# Side-chain changes in a nanobody against a RelE/StbE family toxin

The nanobody covered a largely helical surface, together with an adjoining strand, on a RelE/StbE family addiction module toxin from a Hyphomonadaceae bacterium. All structures and binding effects described here were computed, not measured.

Target sequence: MKILWLESAYLDLIGQIDFIATQNPNAAIGQLEVIENAVDNLSHFPEIGRPRRVASTRELIIQSSPLIVVYRYKPRKKVVQIIRVLHGKQNYPK

Starting nanobody: QVQLVESGGGLVQAGGSLRLSCAASGSGFIIIKSGWYRQAPGKQRELVAAILALGSTFYADSVKGRFTISRDNAKNTVYLQMNSLKPGDTAVYYCNLVAIPGGTLGSYWGQGTQVTVSS

This is the structural model for those sequences.
């Protein structure tokens, strides 16, 4: 299963991780590792995220992180597309 | 793919300085984190210093005030300036990059460079 990061997603990741770093650099490094591992797990279990109202999209809730990964699973293409990385109280427009 | 080559290690007396370099091959990749880890014999690899995409830095408490991480984006190179070296800094130092070449997030590592600090 291939994991592809859209531009919106990696820009989100950069901004979220750097914001955490302004408060606690060690926490920022830890959160980056948590996100890396959680997203990598989608290559094996692409349906573990809960479905959202936008078709084919899911959100991955990460118990050890305030960050939520929004992704799309395309089973025929064997691809997971990472769309957004949001703070837990954020939603993106439909 | 991203390949990393470390240089600048060696033998130095306590109180001395070394500058490690890590050159990344390739182009067009987005770097999320550049960092240096170290591993002494019989110990687990530990993060020494990191610099994030927007410039925030991290230092382990054991090296804070003595080591400085920096990068040259034009050369795709990250540096670790190590001052006031102590025998406890003896380890193999590894460069690490977290990057998104071609849209795929990956963690990339160099081969390691030995730093030995004698008393």
């Amino acid at each position: 299963m291939k994991i592809l990061w859209l531009e919106s997603a990696y820009l989100d990741l950069i901004g979220q991780i750097d914001f955490i770093a302004t408060q606690n650099p060690n926490a920022a490094i830890g959160q980056l590792e948590v996100i890396e591992n959680a997203v990598d797990n989608l290559s094996h279990f692409p349906e573990i995220g809960r479905p959202r109202r936008v078709a084919s999209t899911r959100e991955l809730i990460i118990q050890s992180s305030p960050l939520i990964v929004v992704y799309r699973y395309k089973p025929r293409k064997k691809v997971v597309q990472i769309i957004r990385v949001l703070h837990g109280k954020q939603n993106y427009p439909k | 793919q991203v390949q990393l080559v470390e240089s600048g290690g060696g033998l130095v007396q306590a109180g001395g300085s070394l500058r490690l370099s890590c050159a990344a091959s390739g182009s067009g990749f987005i770097i999320i984190k550049s960092g240096w880890y170290r591993q002494a014999p019989g110990k687990q690899r530990e993060l020494v210093a990191a610099i994030l995409a927007l410039g925030s830095t991290f230092y382990a408490d054991s090296v804070k005030g003595r080591f400085t991480i920096s990068r040259d984006n034009a050369k795709n190179t990250v540096y670790l300036q190590m001052n006031s070296l102590k025998p406890g800094d003896t380890a193999v130092y590894y460069c690490n990059l977290v990057a998104i070449p071609g849209g795929t997030l990956g963690s990339y590592w160099g081969q390691g460079t030995q730093v030995t600090v004698s008393s």

Numbering is sequential along each chain and follows no antibody scheme. Initially, the binder's CDR1 and CDR2 loops lay across the target's helices between Tyr10 and Leu32, while CDR3 reached target Trp5, Tyr10 and Glu36. Each trial was compared with its parent, the best design up to that point.

## Trial 1: L54R

Predicted binding by the L54R variant resembled that of the parent, which was retained. In CDR2, Leu54 had rested against target Ile14 and Asp18 and made a backbone hydrogen bond to Asp18. Arginine lost that bond but touched both residues, so its long aliphatic stem may have stood in for leucine.

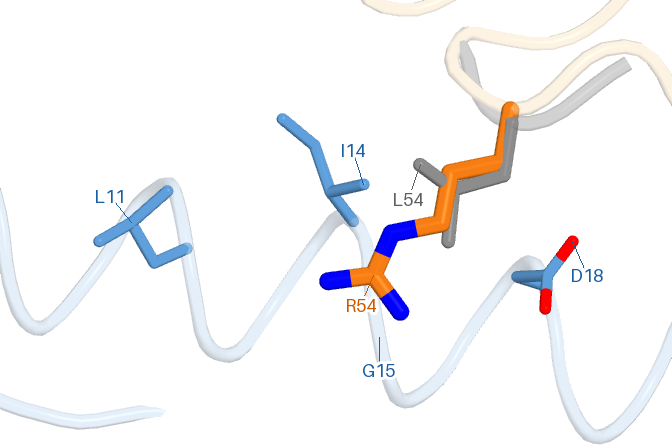
L54R beside target Leu11, Ile14, Gly15 and Asp18, with the old side chain gray, the new one orange and target residues blue. Only one of the repeated predictions is pictured each time, with dashes for its possible hydrogen bonds; a bond that most other predictions lack is treated as absent in the text.

## Trial 2: I32V+F58W+V98A

The consequence of I32V+F58W+V98A was greatly weakened predicted binding. In CDR1, Val32 kept target Leu13 and Leu32 but no longer reached Ile14, and Ala98 in CDR3 nearly lost target Glu36. Binder Lys33 and Ile100 also parted from target Ile29 and Trp5, respectively. Trp58 in CDR2 added a hydrogen bond to target Asn26. Lost packing plausibly outweighed that gain, although no change was isolated.

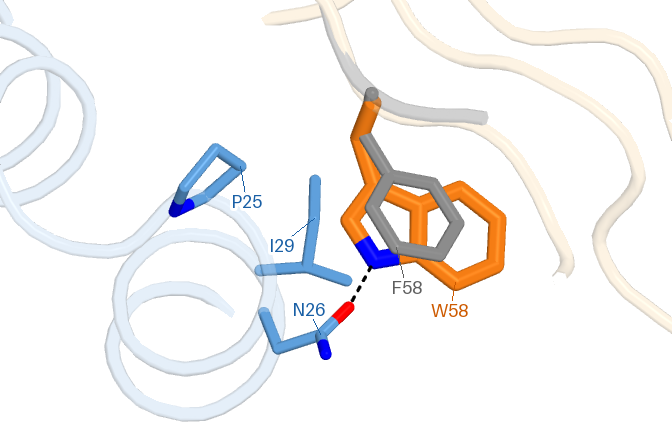
F58W with target Pro25, Asn26 and Ile29.

## Trial 3: L54V+G102Q

The L54V+G102Q variant was predicted to bind far more weakly than the parent. Binder Val54 lost both the contact with target Ile14 and the backbone hydrogen bond to Asp18. Position 102 in CDR3 only grazed target Leu4, before and after. The shorter side chain at 54 was thus the likelier cause, but a cost of replacing glycine could not be excluded.

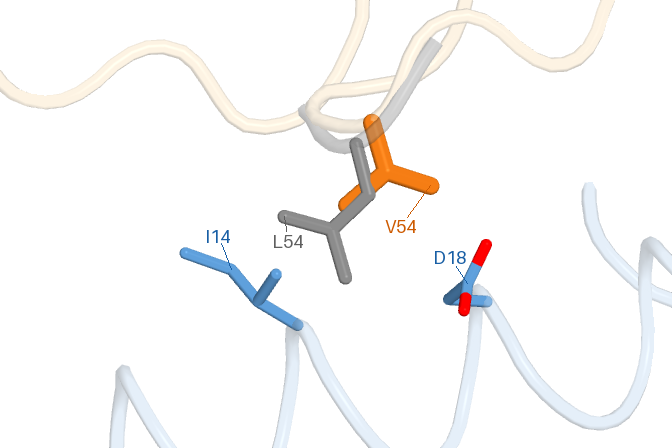
L54V with target Ile14 and Asp18.

## Trial 4: S56Y

Grafting S56Y onto the parent loosened its modelled grip on the target. Ser56 in CDR2 had scarcely reached target Asp18 and Ala21. Tyrosine settled against target Ala21 and Thr22, while binder Lys33 lost target Ile29. Accommodating the ring may have disturbed the fit, though the contacts gave no clear explanation.

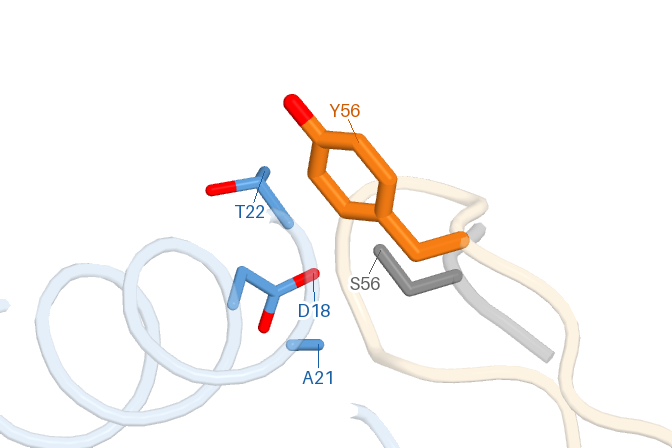
S56Y with target Asp18, Ala21 and Thr22.

## Trial 5: S107R

With S107R, predicted binding to the target was enhanced. Ser107 in CDR3 had only brushed target Glu36, whereas arginine lay against it and formed salt bridges with both Glu33 and Glu36. These glutamates sat about one helical turn apart, which probably suited a long, positively charged side chain. This variant became the parent.

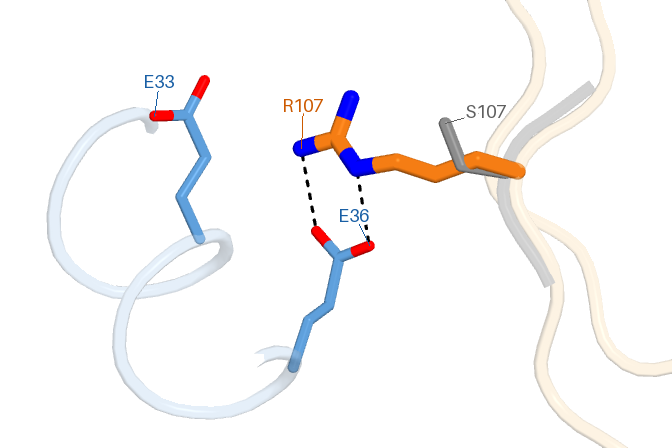
S107R with target Glu33 and Glu36.

## Trial 6: I30V

Computed binding by the I30V variant was similar to that of the parent, and the change was not adopted here. Both isoleucine and valine at this CDR1 position leaned on target Tyr10, suggesting that the extra carbon of isoleucine added little.

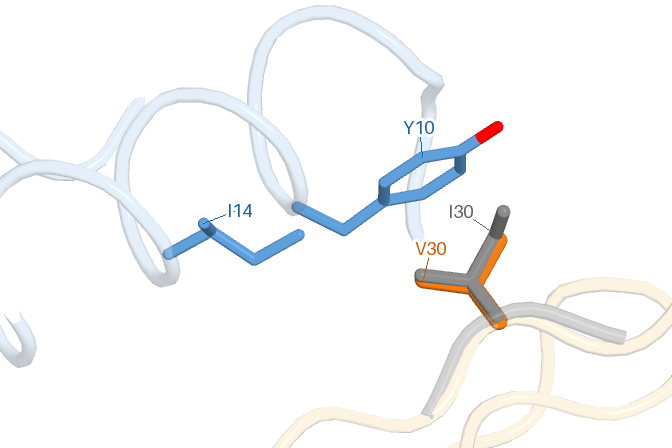
I30V with target Tyr10 and Ile14.

## Trial 7: L54H

L54H resulted in much weaker predicted binding. Binder His54 still touched target Ile14 and Asp18, so the local contacts did not explain the loss, although elsewhere binder Arg107 lost its salt bridge to target Glu33. A rigid, polar ring may have fitted the site less well than the aliphatic parts of leucine or arginine.

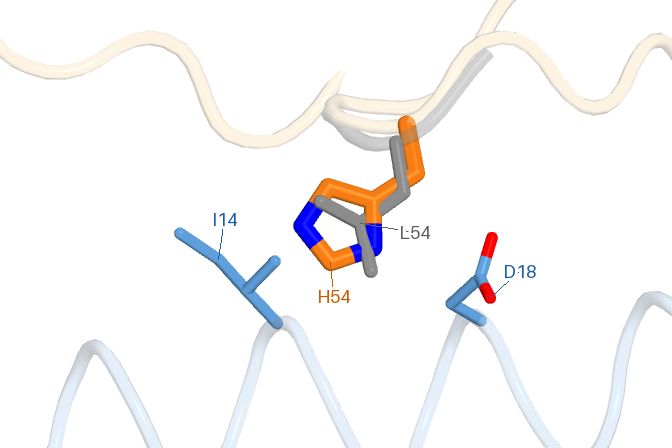
L54H with target Ile14 and Asp18.

## Trial 8: L54S

The L54S variant was expected to bind far more weakly than the parent. Serine formed a hydrogen bond to target Asp18 but gave up Ile14, and binder Ile32 lost target Leu13. Together with the earlier variants, this suggested that binder position 54 needed an aliphatic chain long enough to cover target Ile14.

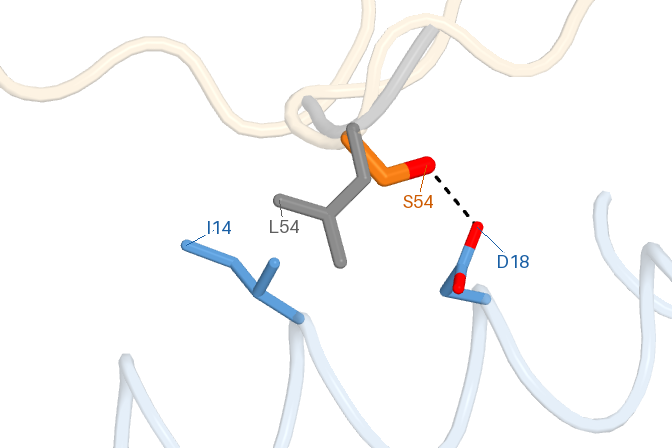
L54S with target Ile14 and Asp18.

## Trial 9: I30F

Introducing I30F loosened the parent's predicted hold on the target. Phenylalanine met target Tyr10 as isoleucine had, leaving the decline unexplained by contacts. Because valine had been tolerated, the site may have favored a compact side chain over an aromatic ring.

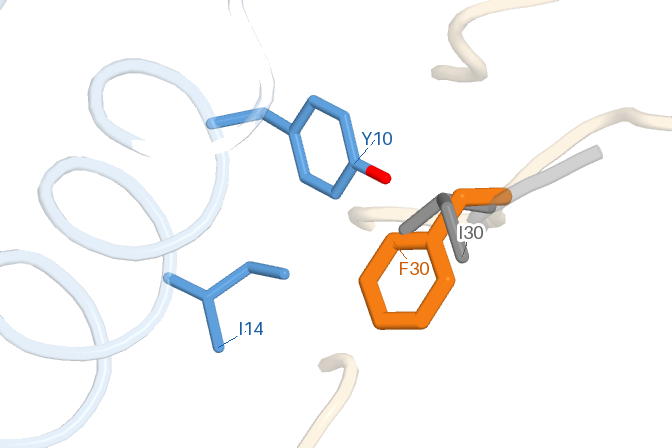
I30F with target Tyr10 and Ile14.

## Trial 10: I30V+I31T+F58I

Modelled binding was enhanced by I30V+I31T+F58I. In CDR1, Val30 stayed on target Tyr10, and position 31 had no stable target contact in either form. In CDR2, the parent's Phe58 had touched target Pro25 and Asn26, whereas Ile58 touched Pro25 and Ile29, a more hydrophobic pair. Target Asp18 also gained a contact from binder Leu52 and a backbone hydrogen bond from binder Leu54.

I30V alone had been neutral, which pointed toward the other two changes or the combination, but their contributions were not separated. All three were carried forward.

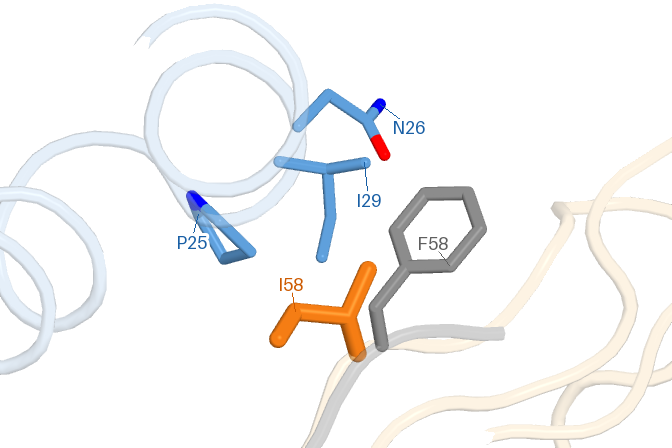
F58I with target Pro25, Asn26 and Ile29.

## Trial 11: A53V+G103I+T104Y

Predicted binding by the A53V+G103I+T104Y variant trailed far behind that of the parent. Val53 in CDR2 remained on target Ile14. In CDR3, Ile103 and Tyr104 both rested on target Leu4, and the main-chain hydrogen bond from position 103 to target Trp5 survived. However, binder Ile32 lost target Leu13, and the two interactions just gained at target Asp18 disappeared. Added bulk may have shifted the binder on the helix, but no single change could be blamed.

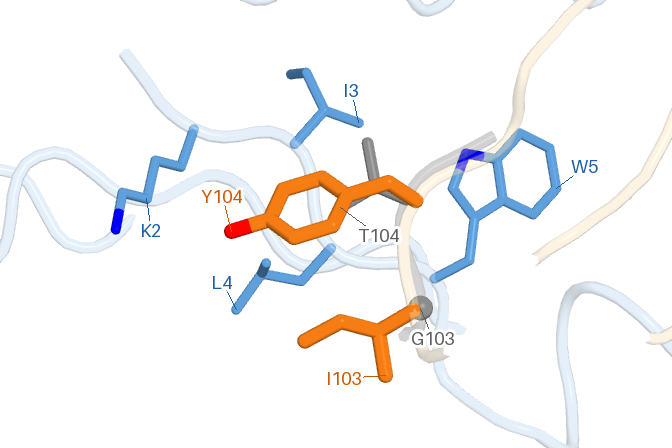
G103I+T104Y with target Lys2, Ile3, Leu4 and Trp5.

## Trial 12: V30T+V98L

The consequence of V30T+V98L was weakened computed binding. Binder Thr30 kept target Tyr10 despite its polar hydroxyl. Binder Val98 had spanned target Leu32 and Glu36, but leucine touched only Leu32. The contacts from binder Ile32 to target Leu13 and from binder Leu52 to target Asp18 were lost, as was the backbone hydrogen bond of binder Leu54. Either change could have contributed.

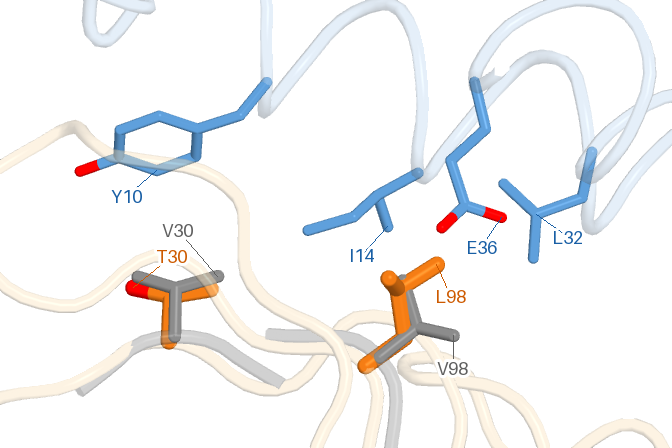
V30T+V98L with target Tyr10, Ile14, Leu32 and Glu36.

## Trial 13: V98L

With V98L alone, the binder was predicted to bind more weakly than the parent. Leucine again lost target Glu36, and the same two interactions at target Asp18 disappeared. Binder Arg107 gained packing against target Glu36 but lost its salt bridge to Glu33. V98L was therefore unfavorable by itself, perhaps because valine's compact shape fitted better. The effect of V30T remained unresolved.

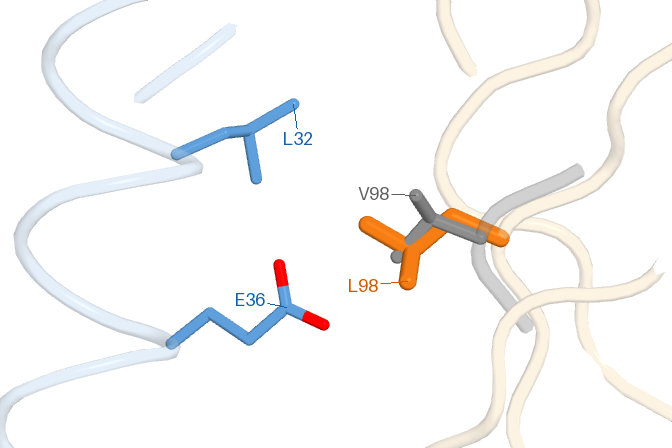
V98L with target Leu32 and Glu36.

## Trial 14: G103D

Grafting G103D onto the parent left its predicted grip about the same, and the parent was kept. Aspartate added a contact with target Leu4 and preserved the hydrogen bond to target Trp5. That bond joined the two backbones, which may explain why this side chain was tolerated.

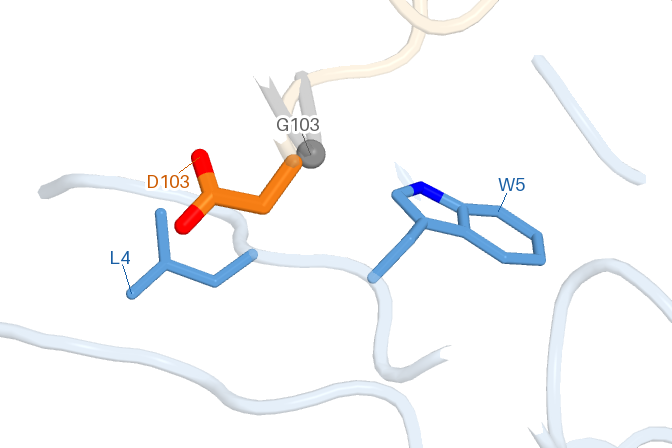
G103D with target Leu4 and Trp5.

## Trial 15: S56R+T104Q

With S56R+T104Q, computed binding was enhanced. In this parent, Ser56 had been hydrogen-bonded to target Asp18. Arginine formed a salt bridge there instead and lay against target Ala21, offering a complementary charge that tyrosine had lacked. Binder Gln104 settled on target Lys2 and Leu4, which threonine had only skimmed.

Binder Arg107 also gained packing against target Glu33, while the contact of binder Leu52 and the backbone bond of binder Leu54 to target Asp18 were lost. Either change could have supplied the improvement, and both were carried forward.

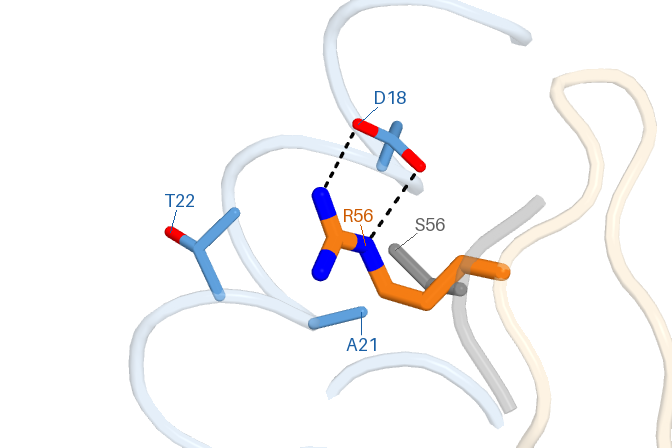
S56R with target Asp18, Ala21 and Thr22.

## Trial 16: L52D+I58D

Predicted binding by the L52D+I58D variant fell far short of the parent's. In CDR2, Leu52 had covered target Ile17, and Ile58 had covered target Pro25 and Ile29. The variant could not be placed reliably on the target, so its contacts were unknown. Two carboxylates would probably be costly to bury on this hydrophobic patch, especially near target Asp18.

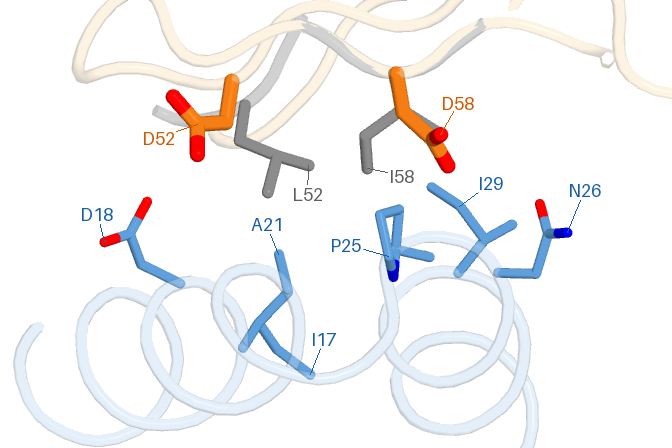
L52D+I58D laid onto the parent's pose, with target Ile17, Asp18, Pro25 and Ile29 among the residues shown.

## The resulting design

The best design came from trial 15 and carried I30V+I31T+S56R+F58I+T104Q+S107R. It was predicted to bind far better than the starting nanobody, and its interface was modelled with confidence.

Final sequence: QVQLVESGGGLVQAGGSLRLSCAASGSGFVTIKSGWYRQAPGKQRELVAAILALGRTIYADSVKGRFTISRDNAKNTVYLQMNSLKPGDTAVYYCNLVAIPGGQLGRYWGQGTQVTVSS

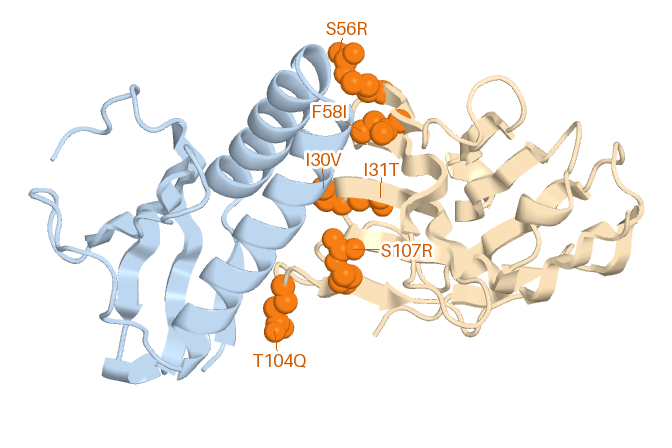
The final complex, with the target pale blue, the binder pale orange and side chains that differ from the start as orange spheres.

## What the predictions favored

The predictions favored aliphatic binder side chains over the target's helices: valine or isoleucine at 30 on target Tyr10, Ile32 on target Leu13, Ile14 and Leu32, Leu52 on target Ile17, and Ile58 on target Pro25 and Ile29. Binder position 54 did best with leucine or arginine against target Ile14, and position 98 with valine against target Leu32 and Glu36.

Around this core, they favored positive charge facing the target's acids. Binder Arg107, paired with target Glu33 and Glu36, was the only change that helped when tested alone. Binder Arg56, opposite target Asp18, was favored in combination with binder Gln104 on the target's strand. There, binder position 103 maintained a backbone bond to target Trp5 and accepted either glycine or aspartate.

In the binder, the predictions argued against serine or histidine at 54, phenylalanine at 30, tyrosine at 56 and leucine at 98. They also disfavored combinations that shortened 32 and 98, enlarged 53, 103 and 104, or placed acids at 52 and 58. An added hydrogen bond did not rescue variants that had lost hydrophobic contact with target Ile14.